# Mutating a nanobody against a Serratia ANR family regulator

The nanobody in this study covered a helical surface on an ANR family transcriptional regulator from *Serratia*. On that surface, tryptophan, histidine, alanine and leucine side chains lay among several positively charged arginines. All structures and binding effects described here were computed, and none of the binders was made or assayed.

Target sequence: MKKEWDHSDSGEVSAALQVLLTQPTQREQYQALSRSAAILERGKNYVAASQQWLAASSLATASVDRHWCEARAHLCDRRVGLSDNTK

Starting nanobody: EVQLLESGGGEVQPGGSLRLSCAASGFTFSDYDMSWYRQAPGKQREWVSVIDTEGITAYAESVKGRFTISRDNAKNTLYLQMSSLRAEDTAVYYCARTELNDDGSGVTSWGQGTLVTVKP

Structure prediction before any mutation:
């Protein structure tokens, strides 16, 4: 017996398939988060950039990329600490 | 062409010190963030430290307080001062040119590496 979907529901199945087809892969999610983090860092929003770098780190599949994101997060944190400690 | 040439590796006893250097050429050194990475036998390459174009530094937790990264832009040279060395610091150390870019890849060039051995 084959599994077949009811044609009266095909719009809902098509919408669900379209959502699945448009969902980013882990690699695509990593790239979006790391791009966003870089934009925030260039704009000197170091608190938000650090958080975004750590989020990107958790999605990295390669050890080198994970460590790169952690390094950037640490740099952003240094910048926050230096700003807050201007006396 | 970009060249990164590491030197200063060698054998040391636990608790000892070494200073690594990385001579850079083929690019405007002062325009790039510079990093040290290391790779122990049988392990993945890991980040050690970074210094940005304004001299702000960061370190992996495993080396914080023991290693100091610095740069001399007039000499196009990156340094890593290592002290209180431990057996787990044994690795090939790589100089890396890094940059903040939009594609999620940070390391744009690697050196050939210099071996640091902390003998038991």
């Amino acid at each position: 017996m084959k599994k077949e979907w009811d044609h009266s529901d095909s719009g809902e199945v098509s919408a669900a398939l379209q959502v699945l087809l448009t969902q980013p892969t882990q690699r695509e999610q990593y790239q979006a988060l790391s791009r966003s983090a870089a934009i925030l860092e260039r704009g000197k929003n170091y608190v938000a950039a650090s958080q975004q770098w750590l989020a990107a780190s958790s999605l990295a599949t390669a050890s080198v990329d994970r460590h790169w994101c952690e390094a950037r997060a640490h740099l952003c944190d240094r910048r926050v600490g230096l700003s807050d400690n201007t006396k | 062409e970009v060249q990164l040439l590491e030197s200063g590796g060698g054998e040391v006893q636990p608790g000892g010190s070494l200073r690594l250097s990385c001579a850079a050429s083929g690019f405007t050194f002062s325009d790039y963030d510079m990093s040290w990475y290391r790779q122990a036998p049988g392990k993945q390459r890991e980040w050690v430290s970074v210094i940005d174009t304004e001299g702000i530094t960061a370190y992996a937790e495993s080396v914080k307080g023991r290693f100091t990264i610095s740069r001399d832009n007039a000499k196009n040279t990156l340094y890593l001062q290592m002290s209180s060395l431990r057996a787990e610091d044994t690795a090939v150390y790589y100089c890396a040119r890094t940059e903040l870019n939009d594609d999620g890849s940070g390391v744009t060039s690697w050196g050939q590496g210099t071996l640091v051995t902390v003998k038991p």

Residues are numbered sequentially along each chain, not by an antibody scheme.

All three of the binder's complementarity-determining regions (CDRs) met the target. In CDR1, Asp33 formed a salt bridge with target Arg72. In CDR2, Asp52 and Glu54 paired with target Arg79, while Val50, Ile56 and Ala58 gathered around target Leu75. In CDR3, Thr98 lay against target Trp68, Leu100 nestled among target Ala38, Glu41, Arg42, Trp53 and Arg72, and Asp102 paired with target Arg42. Framework residues, including Trp47, covered the area around target His67.

Each mutant was compared with its parent, the best design up to that point, and its mutations were carried forward only where stated.

## Glycine 106 to lysine

This CDR3 mutation was disfavored by the calculation. Gly106 had only grazed target Trp68, and the lysine could not be placed reliably. The loop may have needed glycine's flexibility or small size, but the contacts did not establish a cause.

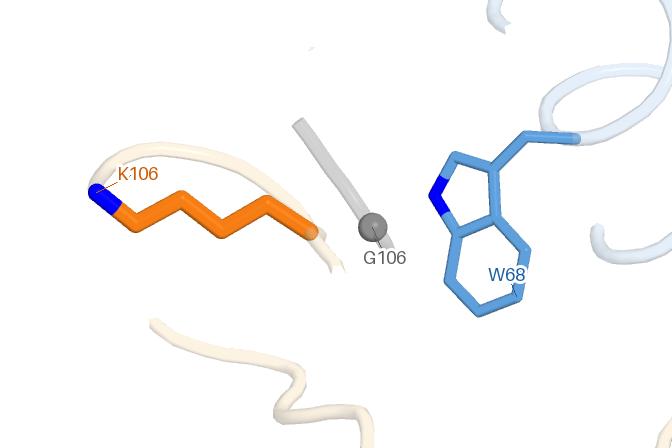
Glycine 106 to lysine beside target Trp68, with the old residue in gray, the new one in orange and the target in blue. Only one of the repeated predictions is pictured each time, with dashes for its possible hydrogen bonds; some don't hold up in repeat predictions, and the text doesn't count them.

## Serine 105 to phenylalanine

Predicted affinity was essentially unchanged with phenylalanine at this CDR3 position. The serine had brushed target Trp68, and the larger ring also reached Arg27 and Gln31, but only lightly. Elsewhere, binder Arg45 gained a backbone hydrogen bond to target Ser63. Extra reach without close packing apparently offered little.

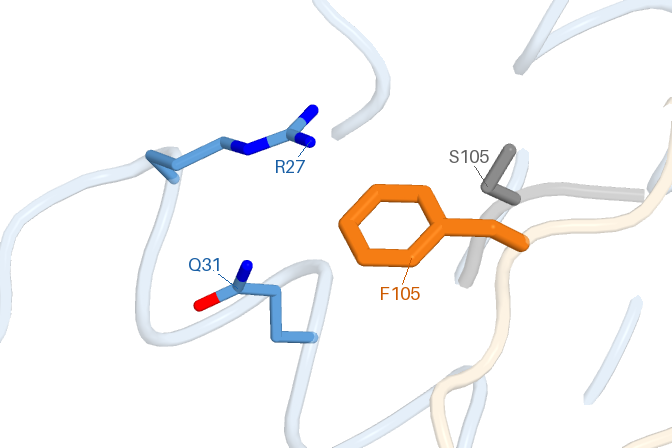
Serine 105 to phenylalanine, with target Arg27 and Gln31.

## Threonine 98 to arginine and aspartate 102 to glutamate

These two CDR3 mutations lowered predicted affinity. In the parent, Thr98 rested on target Trp68, while Asp102 made a salt bridge to target Arg42 and a backbone hydrogen bond to Arg35. Neither replacement had a dependable modelled position. Arginine may have been repelled by the basic surface, or the longer glutamate may have fitted poorly.

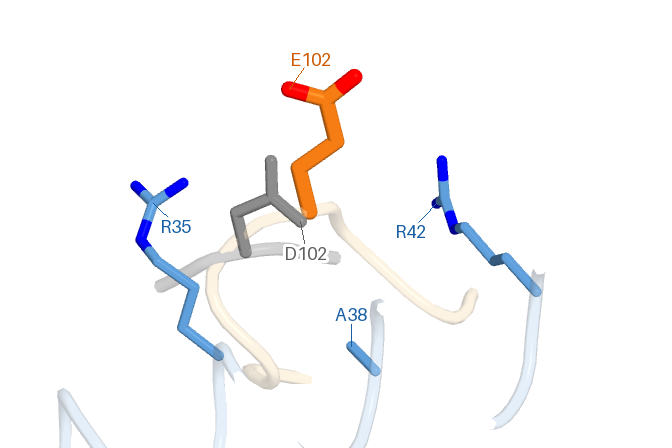
Aspartate 102 to glutamate, with target Arg35, Ala38 and Arg42.

## Valine 107 to leucine

The leucine mutant was expected to be a stronger binder and became the parent. Neither side chain made a persistent target contact from this CDR3 position, and binder Trp47 lost its backbone hydrogen bond to target His67. The contacts therefore did not explain the gain.

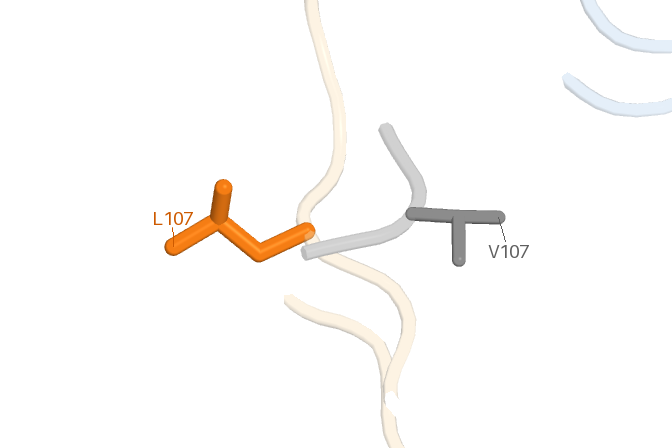
Valine 107 to leucine, with no target residue near enough to be drawn.

## Tyrosine 59 to glutamine, asparagine 101 to aspartate and serine 105 to arginine

With these mutations the modelled interface deteriorated sharply. In CDR2, Gln59 lost the tyrosine's faint contact with target His74. In CDR3, Asp101 remained at the fringe of target Ala38 and Arg42, and Arg105 at the fringe of Trp68. Binder Asp103 even gained a salt bridge to target Arg35, leaving no clear cause for so large a loss.

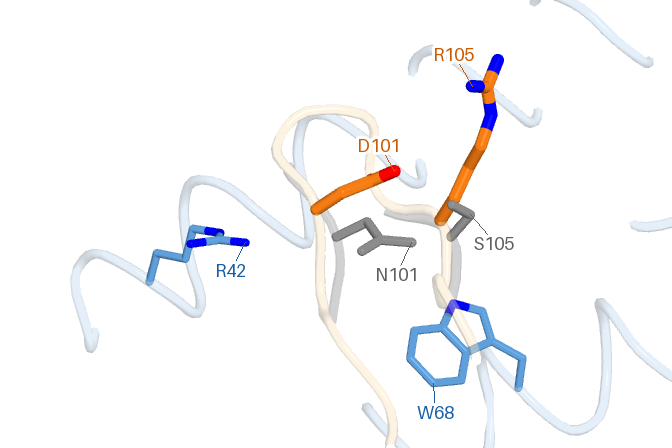
Asparagine 101 to aspartate and serine 105 to arginine, with target Arg42 and Trp68.

## Asparagine 101 to histidine and aspartate 103 to isoleucine

The calculation strongly disfavored this CDR3 pair. Asn101 had skimmed target Ala38 and Arg42, and Asp103 had skimmed target Gln31, Ser34 and Arg35. The placement of both new residues was uncertain. Removing a negative charge near Arg35 may have contributed, since electrostatic attraction does not require close contact.

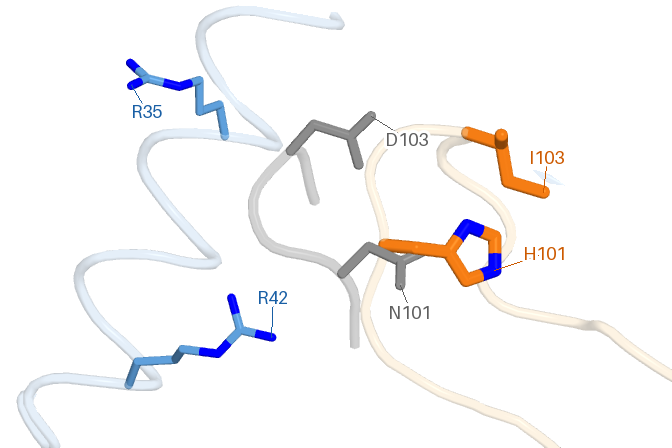
Asparagine 101 to histidine and aspartate 103 to isoleucine, overlaid on the parent's pose, with target Arg35 and Arg42.

## Glutamate 99 to methionine and serine 105 to tryptophan

Predicted affinity was much lower for this CDR3 double mutant. Trp105 packed against target Trp68, which the serine had hardly reached, and binder Glu54 gained packing with target Arg79. Met99, like the glutamate, only brushed Trp68. Because an aromatic ring at 105 had been tolerated earlier, the lost negative charge was a plausible cause, although it was not tested alone.

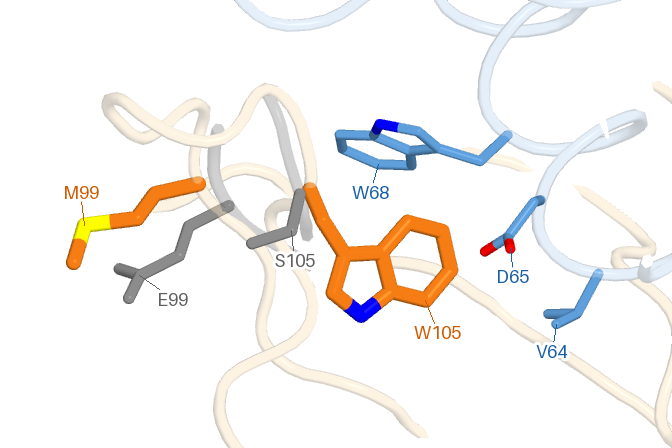
Glutamate 99 to methionine and serine 105 to tryptophan, with target Val64, Asp65 and Trp68.

## Valine 50 to phenylalanine

This single CDR2 mutation was expected to give a far weaker binder. Both side chains lay against target Leu75, but in the mutant binder Trp47 no longer packed against target His74. The ring probably crowded a space that valine already filled, disturbing its neighbor.

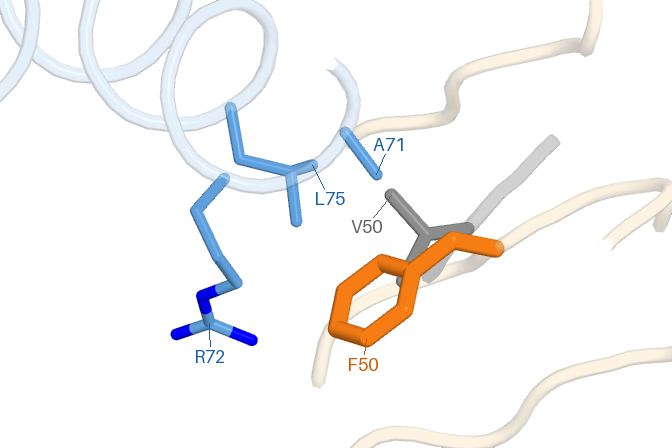
Valine 50 to phenylalanine, with target Ala71, Arg72 and Leu75.

## Isoleucine 56 to phenylalanine and tyrosine 59 to isoleucine

The modelled interface deteriorated greatly with this CDR2 pair. In the parent, Ile56 lay against target Arg78 and Leu82, and Phe56 added Arg79 to these contacts. Ile59, like the tyrosine, scarcely met target His74. The ring may have been too bulky despite its wider contact, or the loss of tyrosine may have mattered.

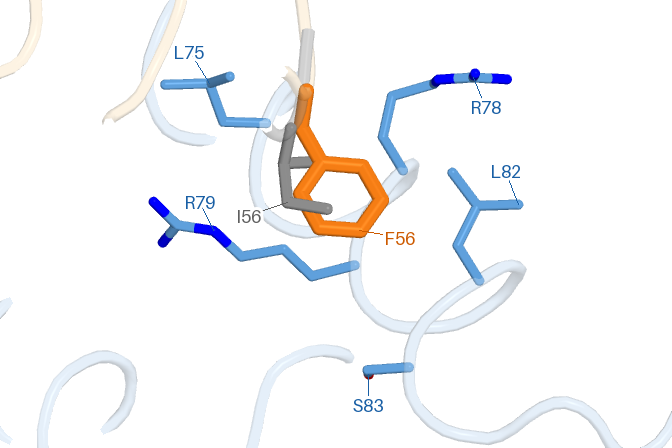
Isoleucine 56 to phenylalanine, with target Leu75, Arg78, Arg79 and Leu82.

## Threonine 98 to lysine

Lysine at this CDR3 position gave much lower predicted affinity. It retained the threonine's packing against target Trp68, and binder Glu54 gained packing with target Arg79, so lost contact was not the evident problem. Together with the earlier arginine mutant, this suggested that positive charge was unwelcome here, perhaps because target Arg72 lay nearby.

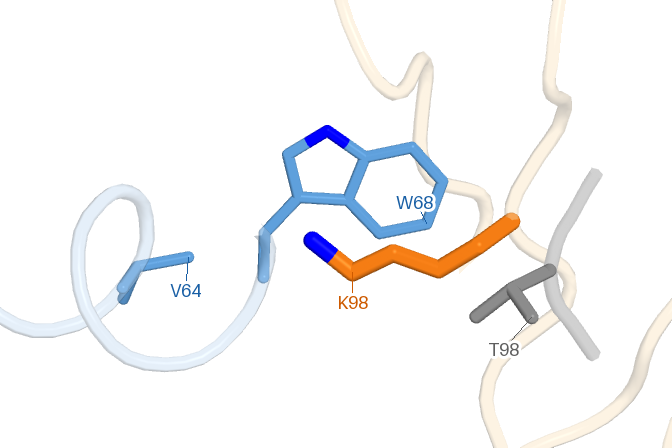
Threonine 98 to lysine, with target Val64 and Trp68.

## Tyrosine 59 to lysine, threonine 98 to tryptophan and asparagine 101 to glutamate

This triple mutant was disfavored by the calculation. Trp98 extended the threonine's packing from target Trp68 to Ala71 as well. Lys59 lost the light contact with target His74, and Glu101 stayed marginal to target Ala38 and Arg42. More packing at 98 was not enough, although no single mutation could be blamed.

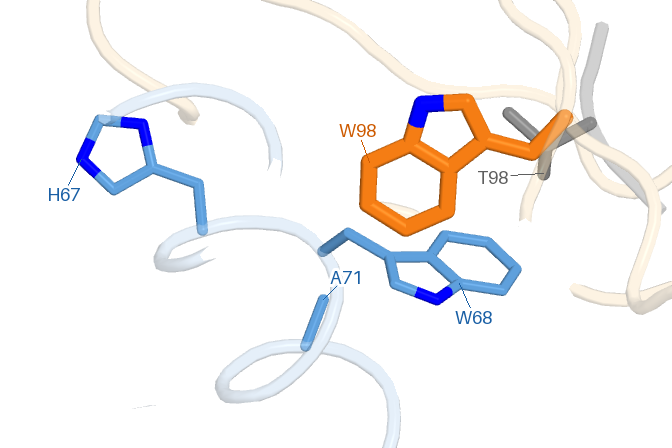
Threonine 98 to tryptophan, with target His67, Trp68 and Ala71.

## Aspartate 33 to glycine and leucine 100 to isoleucine

Predicted affinity fell steeply with these CDR1 and CDR3 mutations. Glycine abolished the salt bridge to target Arg72. Ile100 kept the backbone hydrogen bond to target Arg42 and the packing with Ala38 and Glu41, but exchanged Trp53 and Trp68 for Arg42 and Arg72. Either the missing charge pair or the lost aromatic contacts could have been responsible.

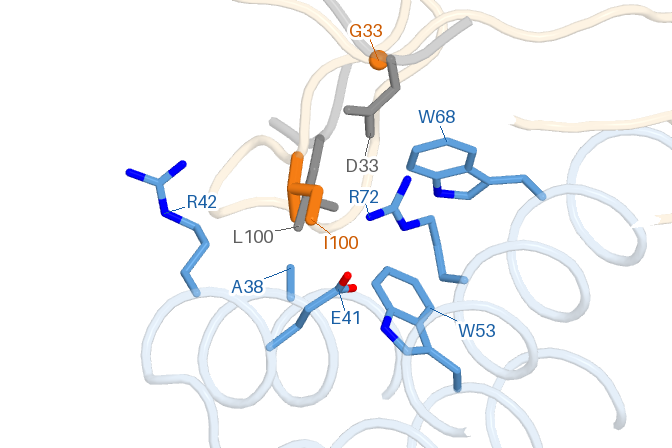
Aspartate 33 to glycine and leucine 100 to isoleucine, with target Ala38, Glu41, Arg42, Trp53, Trp68 and Arg72.

## Phenylalanine 29 to valine, leucine 100 to proline and threonine 108 to serine

A much weaker binder was predicted from this combination. Phe29 in CDR1 and Thr108 in CDR3 had made no lasting target contact, and none of the new residues could be positioned with confidence. Proline was the likeliest cause, since it restricts the backbone, lacks an amide hydrogen and has less reach than the leucine that met both target tryptophans.

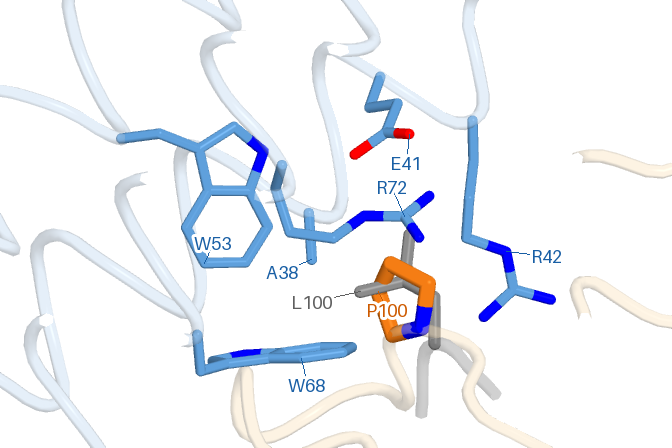
Leucine 100 to proline, with target Ala38, Glu41, Arg42, Trp53, Trp68 and Arg72.

## Isoleucine 56 to threonine and serine 105 to threonine

The modelled interface improved, and both threonines passed into the new parent. Thr56 packed against target Leu75 and Leu82 instead of Arg78 and Leu82, while Thr105 still only grazed target Trp68. Binder Trp47 recovered its backbone hydrogen bond to target His67, and binder Leu107 replaced Leu100 against Trp68. The gain may have reflected a resettling of the whole interface.

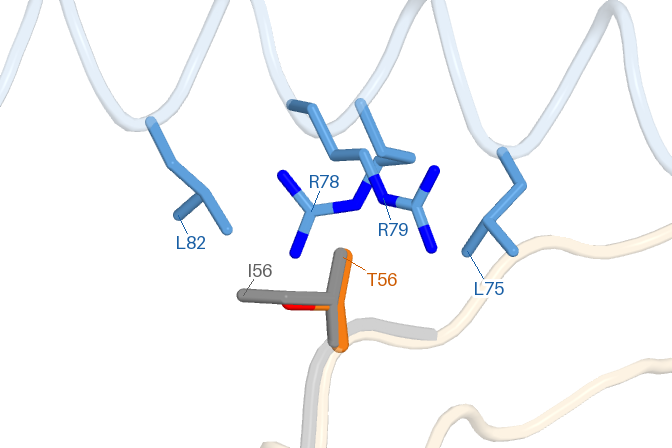
Isoleucine 56 to threonine, with target Leu75, Arg78, Arg79 and Leu82.

## Threonine 56 to methionine and leucine 107 to methionine

The two methionines were heavily disfavored by the calculation. Met56 added target Arg78 to the threonine's contacts, but Met107 lost target Trp68, which binder Leu100 met again. Binder Gln44 also stopped packing against target Ser63. Long, flexible side chains seemed to undo part of the parent's arrangement.

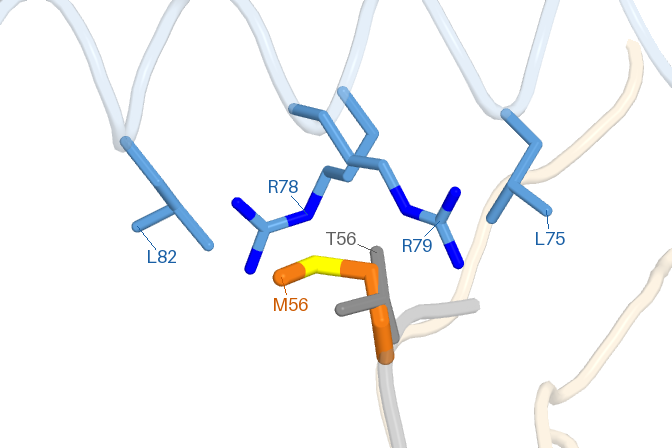
Threonine 56 to methionine, with target Leu75, Arg78, Arg79 and Leu82.

## Aspartate 103 to leucine, threonine 105 to serine and leucine 107 to isoleucine

Predicted affinity was lower after these CDR3 mutations. Leu103 lost the aspartate's light contacts with target Gln31, Ser34 and Arg35, and position 105 stayed peripheral to Trp68. Ile107 merely brushed target Val64 and Trp68, whereas leucine had packed against the latter. Binder Leu100 gained packing with target Arg42, apparently too little to offset the lost charge or looser fit.

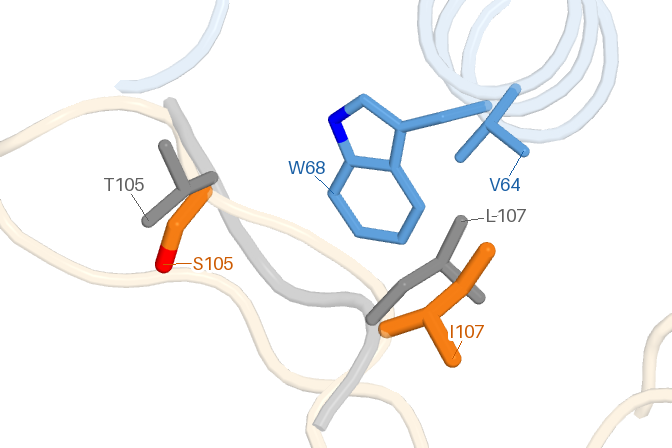
Leucine 107 to isoleucine and threonine 105 to serine, with target Val64 and Trp68.

## Threonine 57 to arginine, tyrosine 59 to arginine and threonine 98 to aspartate

The calculation favored this mutant, and all three mutations were kept. In CDR2, Arg57 preserved the backbone hydrogen bond to target Arg78, and Arg59 the slight contact with target His74. Asp98 still packed against target Trp68, but added a hydrogen bond to it and a salt bridge to Arg72.

Binder Leu100 and Asp102 gained packing with target Arg72 and Arg35, respectively, and the backbone hydrogen bond of binder Gly104 moved from target Trp68 to Tyr30. Charge complementarity at 98 was a reasonable explanation, consistent with the lysine result, although the aspartate was never tested alone.

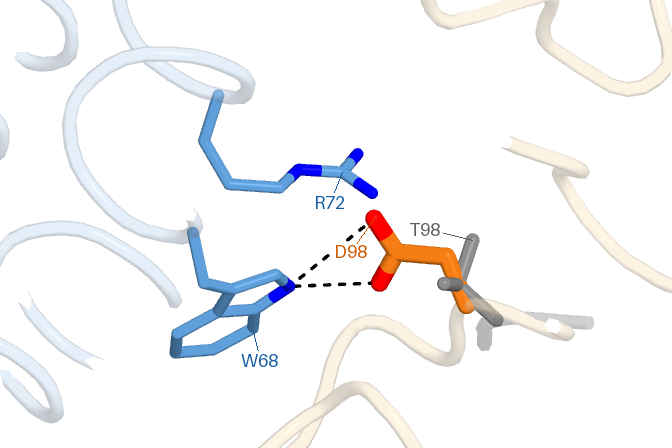
Threonine 98 to aspartate, with target Trp68 and Arg72.

## The resulting nanobody

This last mutant was the best overall, with a confidently modelled interface and far higher predicted affinity than the starting design. It carried isoleucine 56 to threonine, threonine 57 to arginine, tyrosine 59 to arginine, threonine 98 to aspartate, serine 105 to threonine and valine 107 to leucine.

Final sequence: EVQLLESGGGEVQPGGSLRLSCAASGFTFSDYDMSWYRQAPGKQREWVSVIDTEGTRARAESVKGRFTISRDNAKNTLYLQMSSLRAEDTAVYYCARDELNDDGTGLTSWGQGTLVTVKP

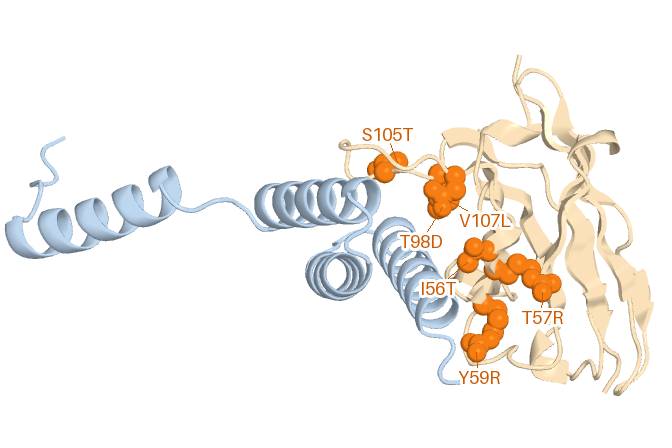
The final complex, with the target in pale blue, the binder in pale orange and the mutated side chains as orange spheres.

## What the predictions favored

The predictions favored acidic binder residues facing the target's arginines: Asp33 and Asp98 at Arg72, Asp52 at Arg79, and Asp102 at Arg42. Between these charge pairs, they favored side chains of moderate size, with Val50 and Thr56 against target Leu75, Leu100 against target Ala38 and Trp53, and Leu107 against target Trp68. Framework Gln44, Glu46, Trp47 and Trp110 covered the target helix from Ser63 to His74, although they were never varied.

The clearest things to avoid, each supported by a single mutant, were positive charge at binder position 98 and a bulky ring at 50. Combined mutants also argued, less directly, against large side chains at 56, replacing Leu100 or Leu107, and removing the acids at 33, 99 or 103. On this surface, matching charge and shape served predicted affinity better than adding contacts through bulk.